# A nanobody against the acidic helix of CyaY

A surface that mixes carboxylates with hydrophobic side chains poses a double problem: a binder must cover the nonpolar groups while leaving the charges with water or a polar partner. The iron-sulfur cluster assembly protein CyaY of Gammaproteobacteria presents such a site, where a helix bearing acids and leucines lies beside aromatic residues on neighboring strands.

Target sequence: MNETEFSDLADDLMLLIEESLDNCGVDIDYETSAGVMTLTIEADDSKVIISRQPAMSQIWVAAKSGGYHFNFDGVSWQCSTTGETLPELLSRVCSEQAGEAVELNF

Starting nanobody: EVQLVESGGGLVQPGGSLRLSCVGSGRNIRFLIMGWYRQAPGQEPEFLARILGSEHTYYADSVKGRFTISRDLAKSTVYLQMDYLKPEDTAVYYCNAVNPSTGEEAWGQGTQVTVSS

Predicted structure:
């Protein structure tokens, strides 16, 4: 895909993530600067970093458990290593870091 | 899950125009990738157009300049305006929606477009 199409898809994804965080009932702050979204888990001040890699048409997620790369395959965002969807992966890493269930549906 | 219903197909003379509609229900279509495909008998399905949540649009070369995709979120509807129709545009036209986060996909039942002199 070209960089414009990637940027459009990534913008929509970031808005969906923000909306799901606002509605999840767990105290997680988020801030976006220069295409990088930083989630802060208030319980322990740990981070989950979501960043764009336009040159590779990827979204990268860095959490305590590791780094995860998502590619858009023409249909959806796919994790190359775990097979999880973005909602599944973010729910899992946020739950692990918060010490309580976090469910992000988007 | 979204359910899609197409309408607006019919018989039209070469050079004519039609506007197809696709109404989505069951969930908000705002962040779905919405698109149109067509299939003639004995042919593979052909991508025509798609519109993203940002409202950026993308077209197959075969229809660029003749077809226009658009949407009206208040009506939960995606449109395909088809101009300068040709006999080779004859096909069943399908609306498609994809949740880009999960890969979940929905299709309408299709609407027949026939371009005949």
């Amino acid at each position: 895909m070209n960089e414009t199409e990637f940027s459009d898809l990534a913008d929509d994804l970031m808005l969906l993530i923000e909306e799901s965080l606002d509605n999840c009932g767990v105290d997680i702050d988020y801030e976006t600067s220069a295409g990088v979204m930083t989630l802060t888990i208030e319980a322990d001040d740990s981070k989950v970093i979501i960043s764009r890699q336009p040159a590779m048409s990827q979204i990268w997620v860095a959490a305590k458990s590791g780094g995860y790369h998502f590619n858009f395959d023409g249909v959806s965002w796919q994790c190359s290593t775990t097979g999880e969807t973005l909602p599944e992966l973010l729910s899992r890493v946020c739950s692990e870091q918060a010490g309580e269930a976090v469910e992000l549906n988007f | 899950e979204v359910q899609l219903v197409e309408s607006g197909g019919g018989l039209v003379q070469p050079g004519g125009s039609l506007r197809l509609s696709c109404v989505g229900s069951g969930r908000n279509i705002r962040f779905l990738i919405m698109g149109w495909y067509r299939q003639a008998p004995g042919q593979e399905p052909e991508f025509l157009a798609r519109i993203l949540g940002s409202e950026h649009t993308y077209y197959a070369d075969s229809v660029k300049g003749r077809f226009t995709i658009s949407r009206d979120l208040a009506k939960s509807t995606v449109y395909l305006q088809m101009d300068y129709l040709k006999p080779e545009d004859t096909a069943v036209y399908y609306c498609n929606a994809v949740n880009p986060s999960t890969g979940e996909e929905a299709w309408g039942q299709g609407t027949q477009v026939t371009v005949s002199s």

All structures and binding changes described here are computed, not measured in the laboratory. Residues are numbered sequentially along each chain, without an antibody numbering scheme.

In the starting model, the nanobody's CDR1 and CDR2 face the target helix from E5 to L16, while CDR3 reaches target F72, V75, W77, P87 and F106. Each trial makes one substitution in the current lead, the best design so far.

## Contacts along the helix and strands

Trial 1 makes R50->E in CDR2, where the arginine forms a salt bridge with target E5. The variant scores below the starting design. It has no reliably modelled pose, though placing an acid near E5 may contribute to the loss.

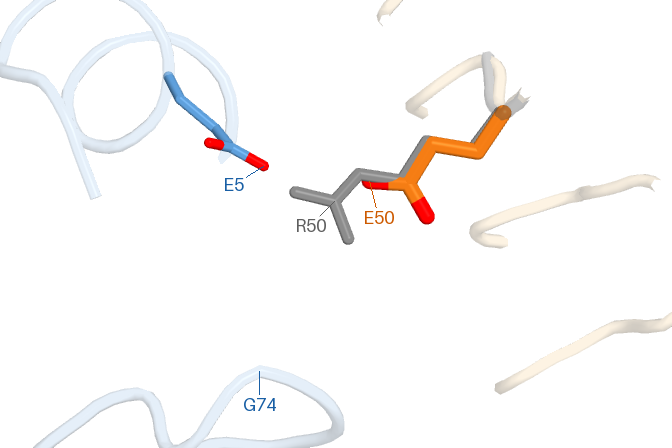
R50->E is overlaid on the earlier pose near target E5 and G74, with the old side chain gray, the new one orange and target residues blue. Each close-up shows one of several predicted models, with close polar atoms joined by dashes; only those that persist from model to model count as bonds in the text.

In CDR1, F31 rests against target D12, L15 and L16, and trial 2 tests F31->L. The substitution is computed to be unfavorable. The new contacts are uncertain, but leucine may cover this stretch of helix less well than a broad ring.

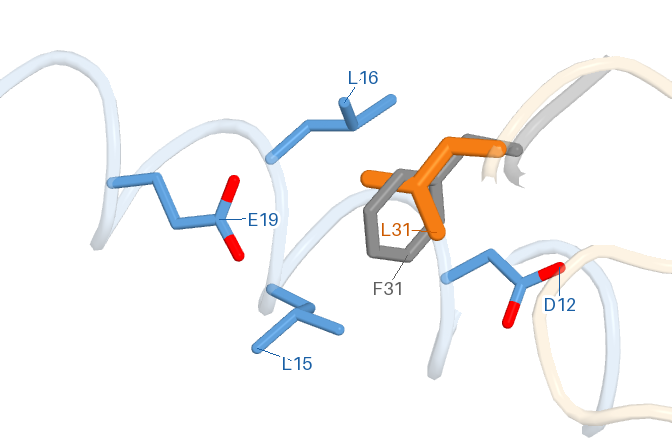
F31->L is shown with target D12, L15, L16 and E19.

Trial 3 introduces P100->F in CDR3, where proline touches target F72 and shares a backbone hydrogen bond with target W77. The variant is predicted to bind worse. No dependable complex emerges, perhaps because the loop needs proline's compact, constrained shape.

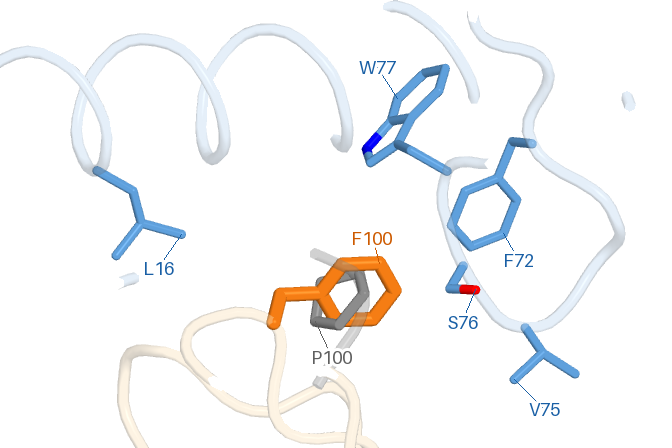
P100->F is overlaid on the earlier pose near target F72, V75 and W77.

Y58 of CDR2 lies against target E5 and hydrogen-bonds to target D8. Trial 4 makes Y58->I, which scores far above the starting design and becomes the current lead.

I58 itself has no steady contact with the target, but the interface rearranges. Binder R30 gains a salt bridge to target D12, binder I33 meets target V75, and binder H56 moves its hydrogen bond from target D8 to E5. Binder R50 loses its salt bridge to E5, and binder G53 its backbone hydrogen bond to D12. Removing the tyrosine may let the nanobody settle into a better overall position.

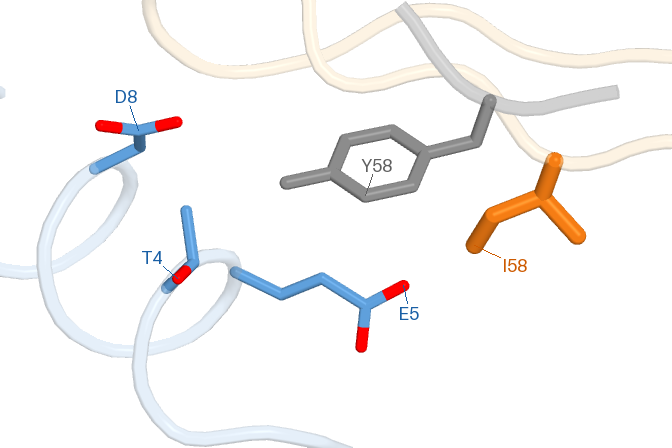
Y58->I is shown with target T4, E5 and D8.

## Around target D12 and L9

Trial 5 places G53->D in CDR2, where glycine only grazes target D12. The result falls far below the current lead. Its pose is unresolved, but a side chain here could crowd the helix or strain the loop, and a carboxylate could also repel D12.

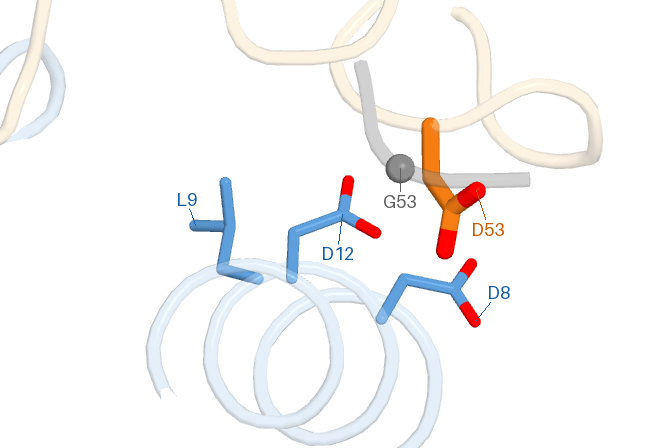
G53->D is overlaid on the earlier pose beside target D8, L9 and D12.

R30->N, in trial 6, replaces the CDR1 arginine that now pairs with target D12. It is expected to hurt greatly. The nanobody cannot be placed with confidence, plausibly because short, neutral asparagine supplies neither the reach nor the charge for that salt bridge.

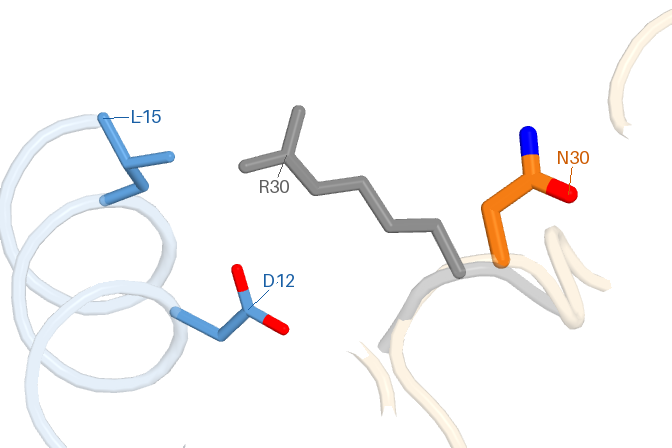
R30->N is overlaid on the earlier pose near target D12 and L15.

Trial 7 makes L52->A at a CDR2 position in light contact with target L9. Predicted binding is much worse, and no clear pose remains. So slight a contact hardly explains the loss, although leucine may also support the loop or shield the interface from water.

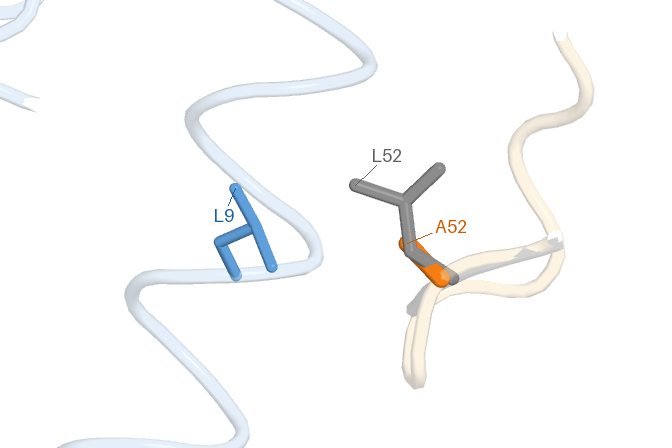
L52->A is overlaid on the earlier pose next to target L9.

## The target's loops and the adjoining hydrophobic patch

In the current lead, binder R50 just brushes target G74 and V75. Trial 8 tests R50->P, which is computed to be strongly unfavorable. There is no trustworthy pose to inspect, but besides removing the arginine, proline may distort the strand leading into CDR2.

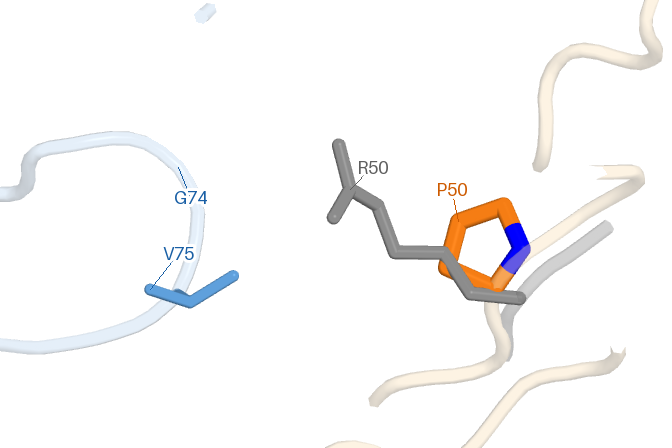
R50->P is overlaid on the earlier pose by target G74 and V75.

Trial 9 makes S101->E in CDR3, where serine sits against target P87 and F106. The variant scores far below the current lead and has no well-defined pose. The surroundings are largely nonpolar, so a carboxylate would probably shed water without finding a compensating partner.

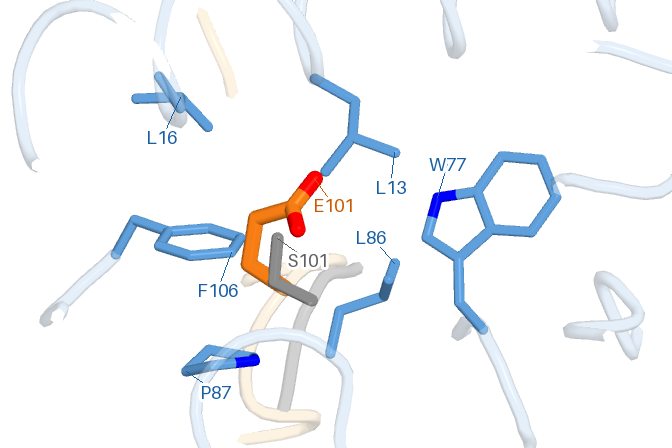
S101->E is overlaid on the earlier pose among target L13, W77, P87 and F106.

R27 of CDR1 makes only glancing contact with target F106, and trial 10 tries R27->F. The variant is predicted to bind much worse. Its placement is uncertain, and the arginine's marginal contact does not account for the result.

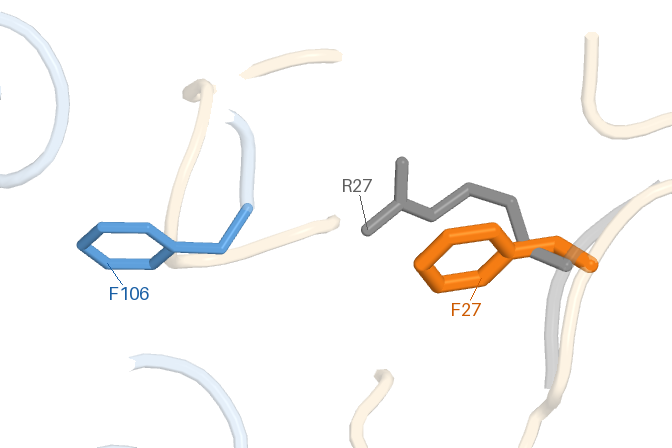
R27->F is overlaid on the earlier pose near target F106.

Trial 11 returns to the binder arginine beside target G74 and V75 with R50->N. This is expected to hurt severely, and it yields no reliable complex. Since glutamate, proline and asparagine all score below arginine, its length or positive charge may matter near this acidic surface even without a salt bridge.

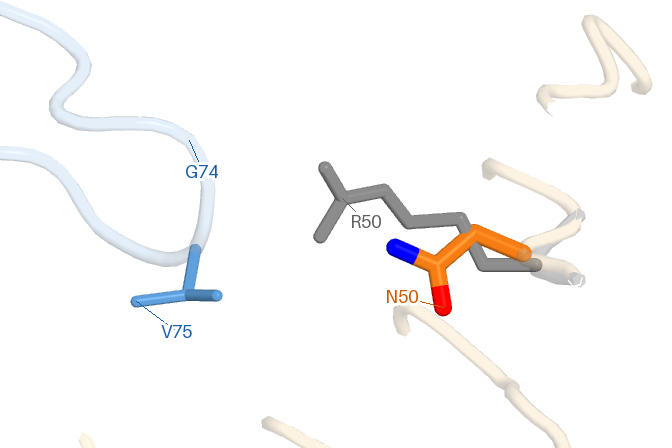
R50->N is overlaid on the earlier pose by target G74 and V75.

In trial 12, S101->Y replaces the CDR3 serine that contacts target P87 and F106. The variant is predicted to bind better and becomes the current lead, carrying both I58 and Y101.

The tyrosine nestles among target L9, L13, L16, W77, L86 and F106 and hydrogen-bonds to the backbone of L9 and L13. Elsewhere, binder L52 gains contact with target E5, while binder I33 leaves target F72 and V75. Unlike glutamate, tyrosine offers a large nonpolar face with an uncharged polar tip, which probably suits both the hydrophobic patch and the backbone beside it.

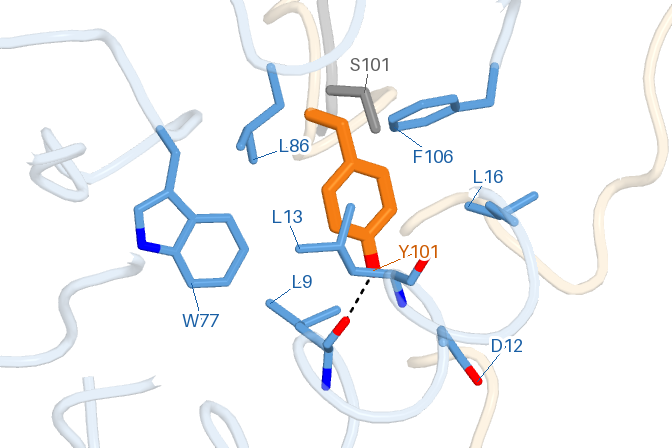
S101->Y is shown among target L9, L13, L16, W77, L86 and F106.

Trial 13 makes V98->F in CDR3, where valine barely reaches target V75. The substitution is computed to be highly unfavorable. The ring does lie against V75, and binder F31 gains contact with target L15, but binder L52 and H56 both lose their packing against target E5. The added bulk may tilt CDR2 away from the helix.

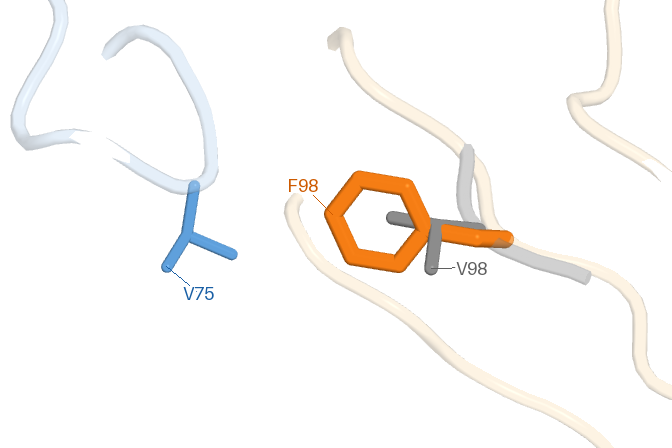
V98->F is shown beside target V75.

Binder P100 now rests on target L9 and retains its backbone hydrogen bond to target W77. Trial 14 tests P100->V, which scores far below the current lead. Valine keeps both interactions and adds packing against target F72 and W77, while binder F31 picks up target L15. These contacts do not explain the loss. As with phenylalanine at this position, the missing ingredient may be proline's restraint of the backbone.

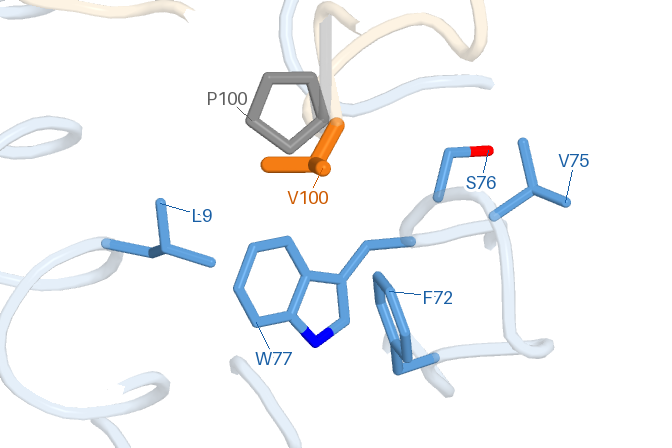
P100->V is shown with target L9, F72 and W77.

## The acidic face of the helix

Trial 15 makes F31->I in CDR1, where the ring covers target D12 and L16. The variant is predicted to bind worse. Isoleucine touches only L16, and the salt bridge from binder R30 to target D12 disappears. Together with the leucine result, this suggests that the aromatic ring spans the helix better than a smaller aliphatic group.

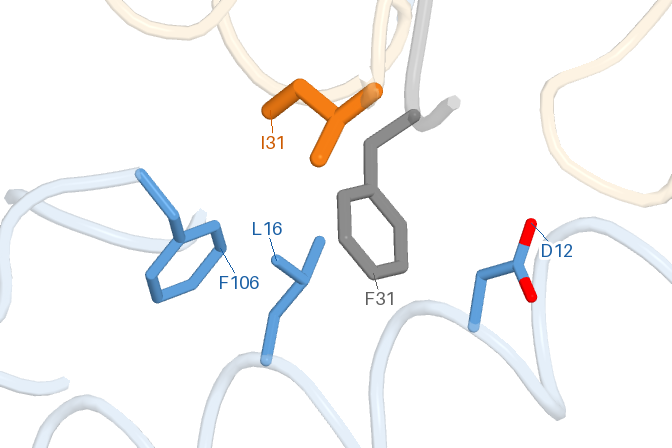
F31->I is shown with target D12, L16 and F106.

G53->N, in trial 16, adds a side chain to the CDR2 glycine that skims target D12. It is computed to be unfavorable. Asparagine contacts target L9 and hydrogen-bonds to D12, but binder Y101 loses its packing on L9. The penalty is smaller than with aspartate, consistent with a cramped position where negative charge adds a further cost.

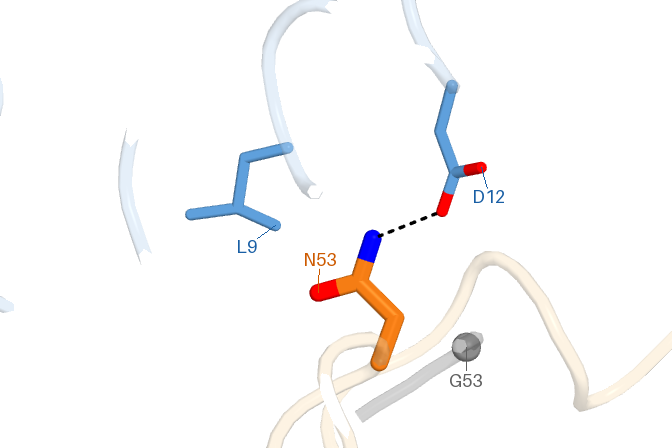
G53->N is shown with target L9 and D12.

Trial 17 reverses a CDR2 charge with E55->R, at a residue that has no persistent target contact. The variant scores above the current lead and takes its place. Arginine has no lasting contact either, but neighboring binder H56 gains a hydrogen bond to target D8. A more positive loop probably complements the acidic helix at a distance.

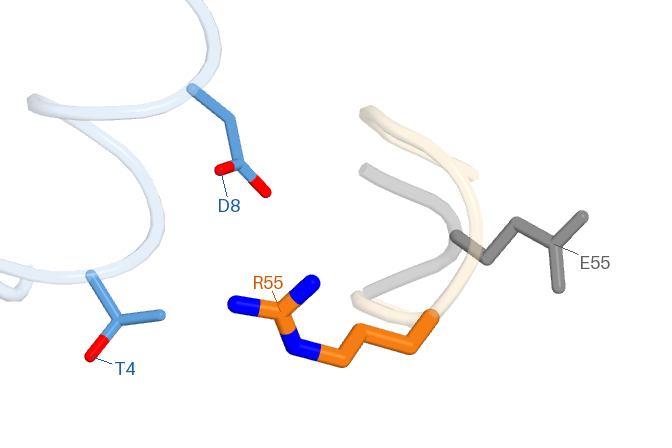
E55->R is shown near target T4 and D8, with the old binder overlaid on the new pose.

## What the site asks of a binder

The best design combines Y58->I, S101->Y and E55->R. It scores far above the starting nanobody, and its interface is modelled with confidence.

Final sequence: EVQLVESGGGLVQPGGSLRLSCVGSGRNIRFLIMGWYRQAPGQEPEFLARILGSRHTIYADSVKGRFTISRDLAKSTVYLQMDYLKPEDTAVYYCNAVNPYTGEEAWGQGTQVTVSS

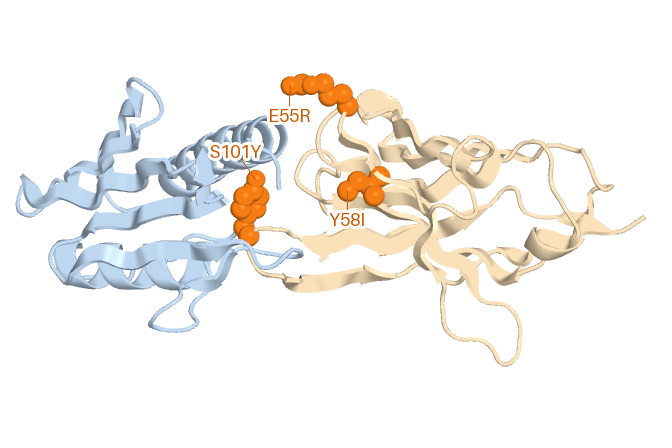
The whole final complex is shown with the target pale blue, the binder pale orange and the side chains that differ from the start as orange spheres.

The predictions favor a binder that fills the hydrophobic patch from CDR3. Tyrosine at 101 packs among target L9, L13, L16, W77 and F106, hydrogen-bonds to the helix backbone and pairs its own backbone with that of target L86. Proline is preferred at 100, where it meets target L9 and bonds to the W77 backbone, and binder T102 rests on target P87.

Along the helix, the favored binder residues are arginine at 30 for target D12, an aromatic ring at 31 over target D12 and L16, and leucine at 52 against target E5 and L9. Binder H56 covers target T4, E5 and D8. Positions with little direct contact also count, with the models preferring arginine at 27, 50 and 55, glycine at 53, and isoleucine over tyrosine at 58.

The predictions disfavor acids at binder positions 50, 53, 55 and 101, a bulky ring at 98, and smaller side chains at 30, 31 and 52. Extra local contacts are a poor guide by themselves, since variants at 53, 98 and 100 gain them and are still predicted to bind worse.